Side-chain replacements in a minibinder against AF_1993

The target was AF_1993, an uncharacterized protein from Archaeoglobus fulgidus. Its binding site combined a β-strand available for backbone pairing, the adjoining loops, and a tyrosine-rich patch near the N-terminus.

Target sequence: NYYYEANYDKELVAYDEGVFNDRVHFTSELLGPGTYRIIAGGTGIVEDIEIIDRSGNVVAKHEDTTNLLYGSSNSFVVRVNYAPPNPGEEYEATIEIYRYVEK

The starting minibinder, 93 residues long: SKVRIVIKITADSQEEALRLLYEILRFALELARKLGILFQYRIKIEDGRFEIEIFVEAEDPEVAEEFAKRLEQLAREIADQMGVKVEITIEVE

A model of the two together, with the target as the first chain:
């Protein structure tokens, strides 16, 4: 990923954090075309990162990473789904979304 | 029609792999604009290997196939010129 870091600036376009004890999700604003870094964190379980189109349809679902490098030629919404590590257990959930912009 | 294009890039250096990836994405964006289609992609980077998955959905299957064929031809041509290995898989629904 060094090439993107060396040739592009990162612009933070979404950030949130909180403490929860049940399933929660984060849903971004509509994001424009481009390349994004989506980082889901905290002490809970990140179940998936979903990509939702302008019409509200889930068009991609990523269950194998919490640090996703994703791009699209159309607008989309990011939804991240979190769960407690054990039923009722308190946990922290965080989300950072960066857009890569040409320097 | 849905087409999934997976391009795995293996190069002597991360810089070479990223340069090929960048050229592929630039061409894909330009071609998609000319063909009037939309696409999405995911990039994985592991130990100097790069994988880009490109997903295209078009009402006309010939347009989706043209996109995939032209992208594959370009990727292989540039890879040969750079001395970079590529593995390309195209799945048509």
């Amino acid at each position: 990923n060094y090439y993107y870091e060396a040739n592009y600036d990162k612009e933070l376009v979404a950030y949130d954090e909180g403490v929860f004890n049940d399933r929660v999700h984060f849903t971004s604003e509509l994001l424009g075309p481009g390349t994004y870094r989506i980082i889901a964190g905290g002490t809970g379980i990140v179940e998936d990162i979903e990509i939702i189109d302008r019409s509200g349809n889930v068009v991609a679902k990523h269950e194998d990473t919490t640090n996703l490098l994703y791009g699209s030629s159309n607008s989309f919404v990011v939804r991240v789904n979190y769960a407690p590590p054990n039923p009722g257990e308190e946990y922290e959930a965080t989300i950072e979304i960066y857009r890569y912009v040409e320097k | 029609s849905k087409v999934r294009i997976v391009i795995k890039i293996t190069a002597d250096s991360q810089e070479e792999a990223l340069r090929l990836l960048y050229e592929i994405l630039r061409f894909a964006l330009e071609l998609a604009r000319k063909l009037g289609i939309l696409f999405q992609y995911r990039i994985k980077i592991e130990d100097g290997r790069f994988e880009i998955e490109i997903f295209v959905e078009a009402e006309d299957p010939e347009v989706a196939e043209e996109f995939a064929k032209r992208l594959e031809q370009l990727a292989r041509e540039i890879a040969d010129q750079m001395g970079v290995k590529v593995e390309i898989t195209i799945e048509v629904e």

Nothing here was measured experimentally; the structures and the effects on binding were all computed predictions.

In the starting model, the binder's second strand ran alongside the target's, with binder F39, Y41 and I43 making backbone hydrogen bonds to target S73, G71 and L69, respectively. From the binder's first helix, L18 and Y22 rested against target Y3, and Y22 also reached target Y8.

Round 1 combined L38D and I43W in the second strand, and the pair was computed to be strongly unfavorable. Binder L38 had lain against target N74, and binder I43 against target Y4 and L69, but the variant could not be placed reliably on the target. The new charge or the bulky indole might have disturbed strand pairing, though their effects could not be separated. The starting design was kept.

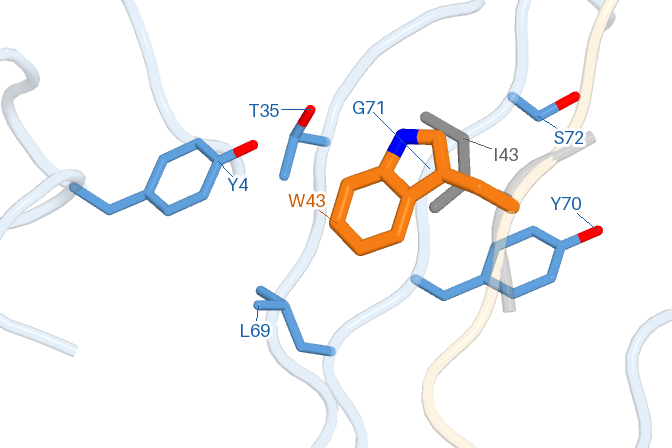
Binder I43W near target Y4, T35 and L69 to S72, with the old binder laid onto the new pose, the old side chain in gray, the new one in orange and target residues in blue. These views use one predicted model apiece and draw its polar contacts as dashes; some don't hold up in repeat predictions, and the text doesn't count them.

Round 2 made L18W and L21F in the first helix, giving what was expected to be a much stronger binder. Where the leucine had met target Y3, W18 lay against target Y4 and L69. Binder L21 had only grazed target Y4, and F21 found no consistent partner. Binder Y41 also gained a hydrogen bond to the backbone of target G34, while some contacts elsewhere lapsed. An indole bridging the target's helix and strand was a plausible explanation, but F21 could have contributed indirectly. Both replacements were carried forward.

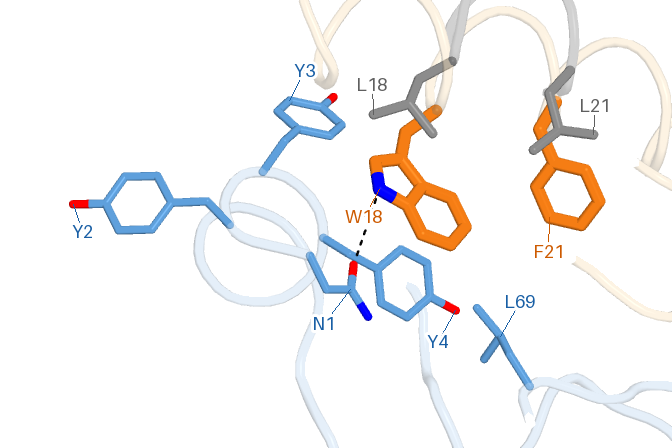
Binder L18W and L21F with target N1, Y2, Y3, Y4 and L69.

In round 3, Q40R in the second strand was computed to be about neutral. The glutamine had contacted target Y70 and S72, whereas the arginine stretched across target V59 and Y70 and hydrogen-bonded to the latter. Neighboring binder R42 lost its hydrogen bond to target H62, so gains and losses may have cancelled. Q40 stayed.

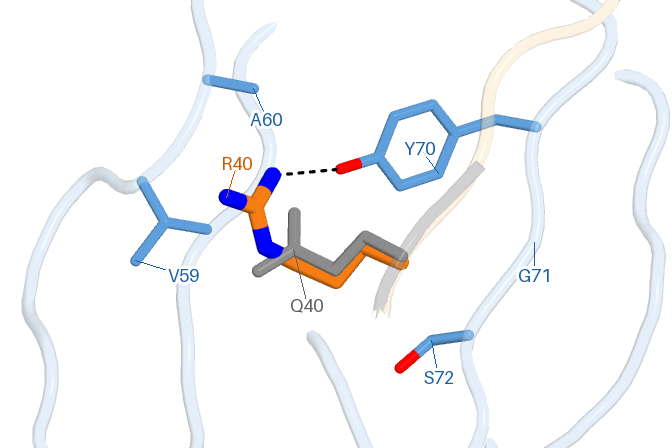
Binder Q40R with target V59, A60, Y70 and S72.

Round 4 tried I45W, farther along that strand, and predicted binding was essentially unchanged. The isoleucine had only brushed target L69, and the tryptophan did no more than brush target N1. This position seemed too peripheral for extra surface to matter, and the replacement was dropped.

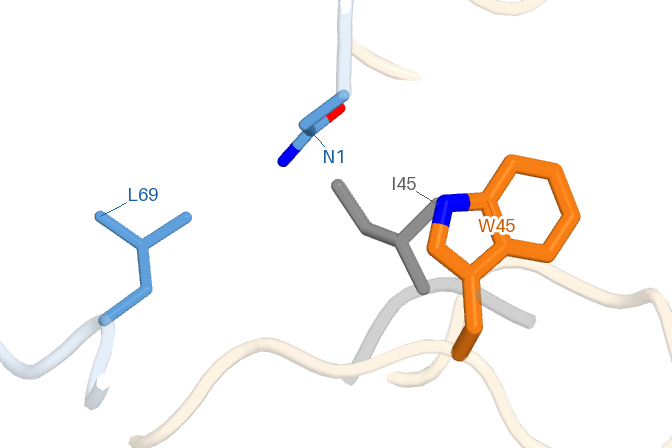
Binder I45W with target N1 and L69.

With F39V in the second strand, the round 5 variant was expected to be a much weaker binder than the best design so far. Valine preserved the backbone hydrogen bonds to target S73 but lost the phenylalanine's packing there. Binder L29 also came away from S73, and binder W18 from target L69. Although valine generally suits a strand, it probably left unfilled the space the ring had occupied. F39 was retained.

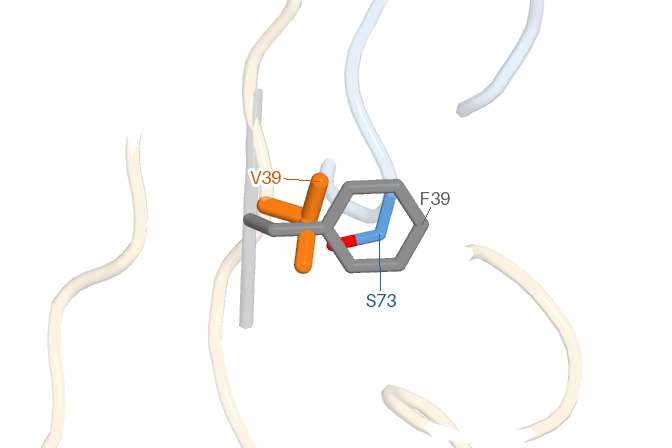
Binder F39V beside target S73.

Round 6 tested F39I, which was computed to be unfavorable. Again the backbone bonds survived, while this residue's packing against target S73 and the contact between binder W18 and target L69 disappeared. Binder L29 held its contact this time. Isoleucine's extra carbon may have made the penalty milder than valine's, but the phenylalanine stayed.

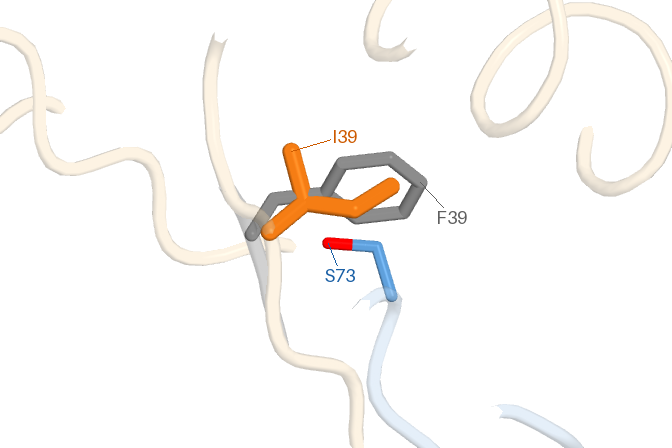
Binder F39I beside target S73.

Round 7 introduced W18Y in the first helix, and the result was expected to be a far weaker binder. The tyrosine touched target N1, Y3 and Y4 and hydrogen-bonded to N1, but it lacked the tryptophan's contact with target L69. Binder Y41 also lost its bond to target G34 and its packing against target T35. The new N-terminal contacts apparently did not compensate, so one aromatic ring could not simply stand in for another. W18 was kept.

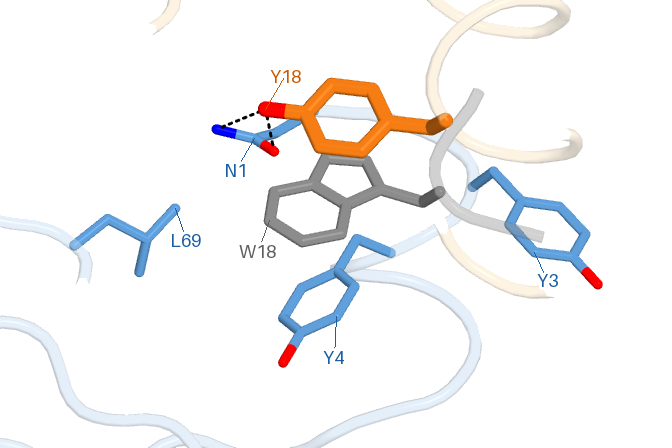
Binder W18Y with target N1, Y3, Y4 and L69.

In round 8, Q40Y was computed to be slightly favorable. The tyrosine kept the glutamine's contacts with target Y70 and S72 and extended to target I51 and V59. Binder R42 traded its hydrogen bond to target H62 for packing against Y70. A flat ring probably covered this largely nonpolar patch a little better than either glutamine or arginine. This variant became the best design so far.

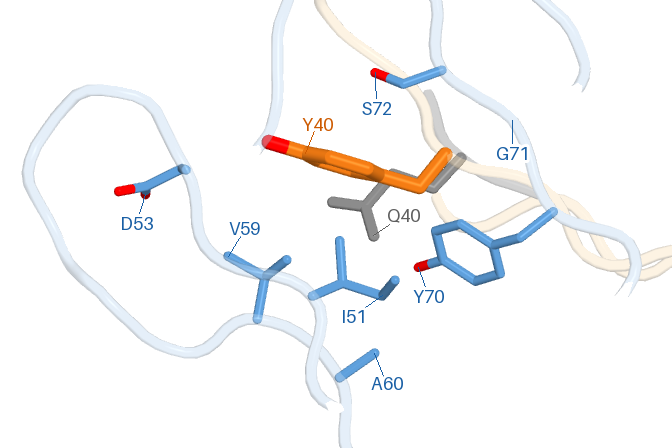
Binder Q40Y with target I51, D53, V59, Y70 and S72.

Round 9 paired Y22W in the first helix with F39S in the second strand, a combination computed to be highly unfavorable. Binder Y22 had leaned on target Y8, and binder F39 had engaged target S72 and S73; afterward there was no dependable model of the complex. Losing the phenylalanine was a reasonable suspect given rounds 5 and 6, but the tryptophan could not be cleared. Neither was adopted.

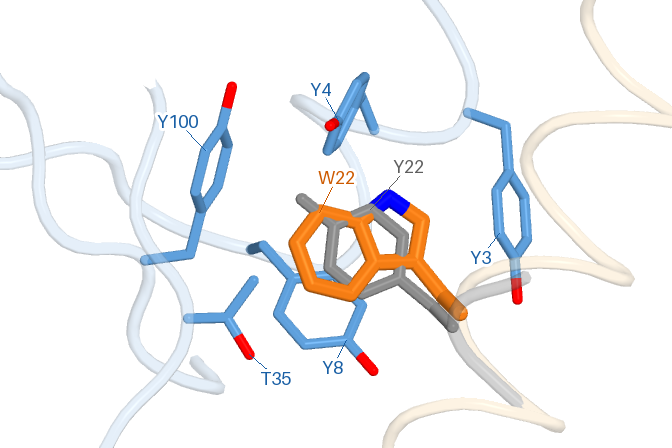
Binder Y22W near target Y3, Y4, Y8 and Y100, with the old binder laid onto the new pose.

Y41T and R42I came together in round 10, and this variant was expected to be a much weaker binder. In mid-strand, binder Y41 had hydrogen-bonded to target G34, T35 and G71, while binder R42 had lain across target H62, L68 and Y70 and formed a salt bridge with target D64. The new placement was too uncertain to assign contacts. The shorter side chains presumably lacked the reach, and isoleucine the charge, to do the same work, although neither was tested alone. Both were discarded.

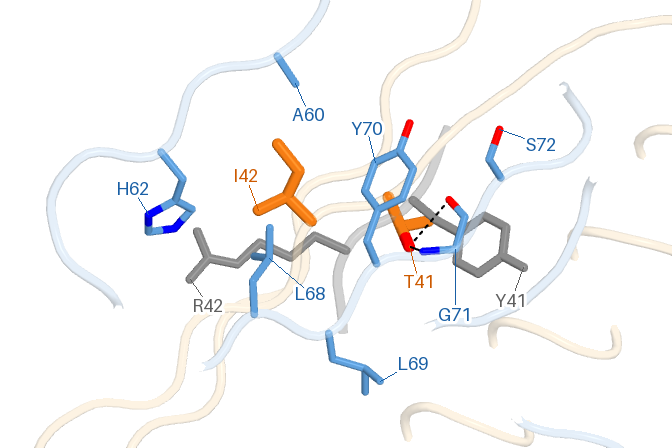
Binder Y41T and R42I with target H62 and L68 to S72.

Round 11 placed W18Q and Y22E in the first helix, with little net change in computed binding. The tryptophan had contacted target Y8, L69 and Y100 in the model of the best design so far. The glutamine instead settled against target Y3 and Y4 and hydrogen-bonded to their backbone, while binder E22 replaced packing against target Y8 with a hydrogen bond. Polar contacts thus seemed able to offset the loss of the indole, at least in this pairing. The round 8 design was retained.

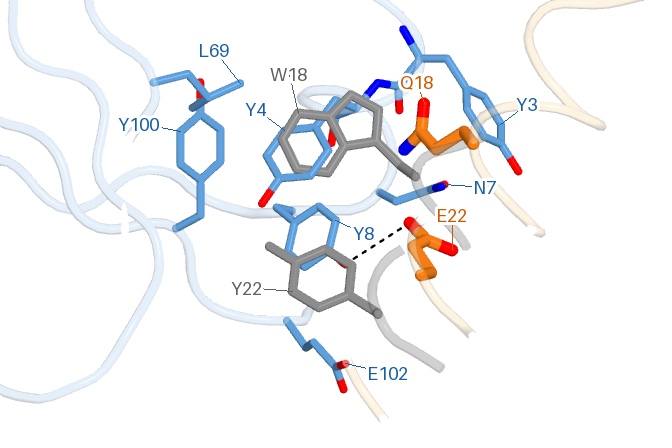
Binder W18Q and Y22E with target Y3, Y4, Y8, L69 and Y100.

Round 12 combined Y22E with L38F in the second strand and produced a design expected to be a stronger binder. Binder E22 maintained packing against target Y8 and added a hydrogen bond, a natural interaction between a carboxylate and a tyrosine hydroxyl. Binder F38 sat against target N74, as the leucine had. Elsewhere, binder E15 reached target Y3 and binder W18 left target Y100. The new bond, the broader ring or both could have supplied the gain, and the two replacements went forward together.

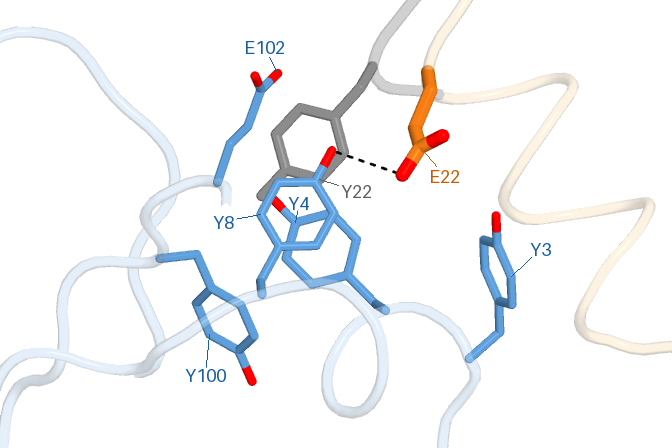
Binder Y22E with target Y3, Y4, Y8, Y100 and E102.

In round 13, F38H together with E57Y in the third strand was computed to be unfavorable. The histidine stayed against target N74 and added a hydrogen bond to target S73. Binder E57 had had no regular partner on the target, whereas Y57 touched target V59 and bonded to its backbone. These added contacts did not explain the decline, and the pair was set aside.

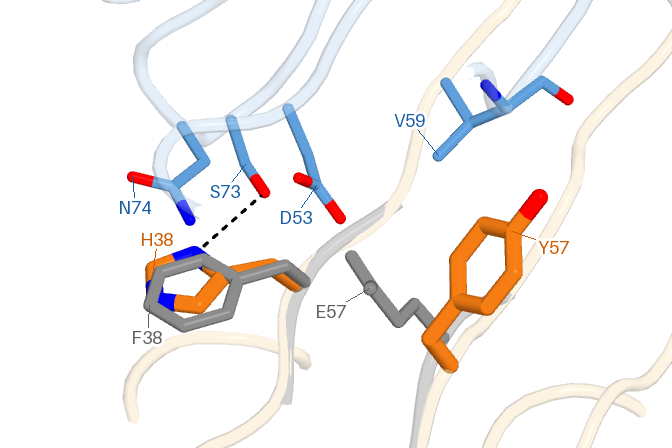
Binder F38H and E57Y with target D53, V59, S73 and N74.

Round 14 made I43F in the second strand, and a much weaker binder was expected. Like isoleucine, the phenylalanine paired with and rested against target L69. The losses appeared in the binder's helix, where E15 left target Y3, W18 left target Y4, and E22 lost its hydrogen bond to target Y8, although other contacts formed nearby. The larger ring may have displaced the helix from the tyrosine patch, a crowding effect that would also fit round 1. I43 remained.

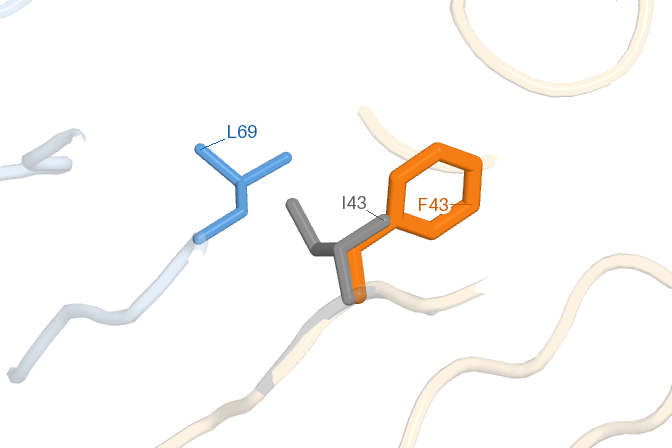
Binder I43F beside target L69.

The best design overall came from round 12. It carried L18W, L21F, Y22E, L38F and Q40Y, had a confidently modelled interface, and was expected to be a much stronger binder than the start.

Its sequence: SKVRIVIKITADSQEEAWRLFEEILRFALELARKLGIFFYYRIKIEDGRFEIEIFVEAEDPEVAEEFAKRLEQLAREIADQMGVKVEITIEVE

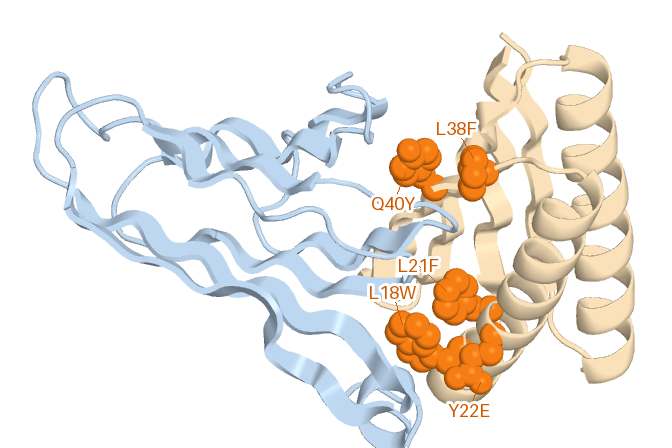
The whole final complex, with the target in pale blue, the binder in pale orange and side chains that differ from the start as orange spheres.

Taken together, the predictions favored a binder strand paired with target L69, G71 and S73, with side chains fitted closely to each position. They preferred phenylalanine at binder position 39, a compact isoleucine at 43 and, slightly, tyrosine at 40 over target I51, V59 and Y70. They also supported keeping binder Y41 and R42 for their hydrogen bonds and the salt bridge to target D64. On the binder's helix, they favored tryptophan at 18 against target Y3, Y4 and L69, introduced with F21, and a glutamate at 22 bonded to target Y8, introduced with F38 on the strand. Glutamine at 18 was tolerated alongside E22.

The changes to avoid, by the same predictions, were smaller side chains at binder position 39, aromatic bulk at 43, tyrosine at 18, and shortening 41 and 42 together. Polar residues at 38 were suspect, though tested only in pairs. Extra contacts alone were a poor guide, since several variants gained them and were still expected to bind more weakly.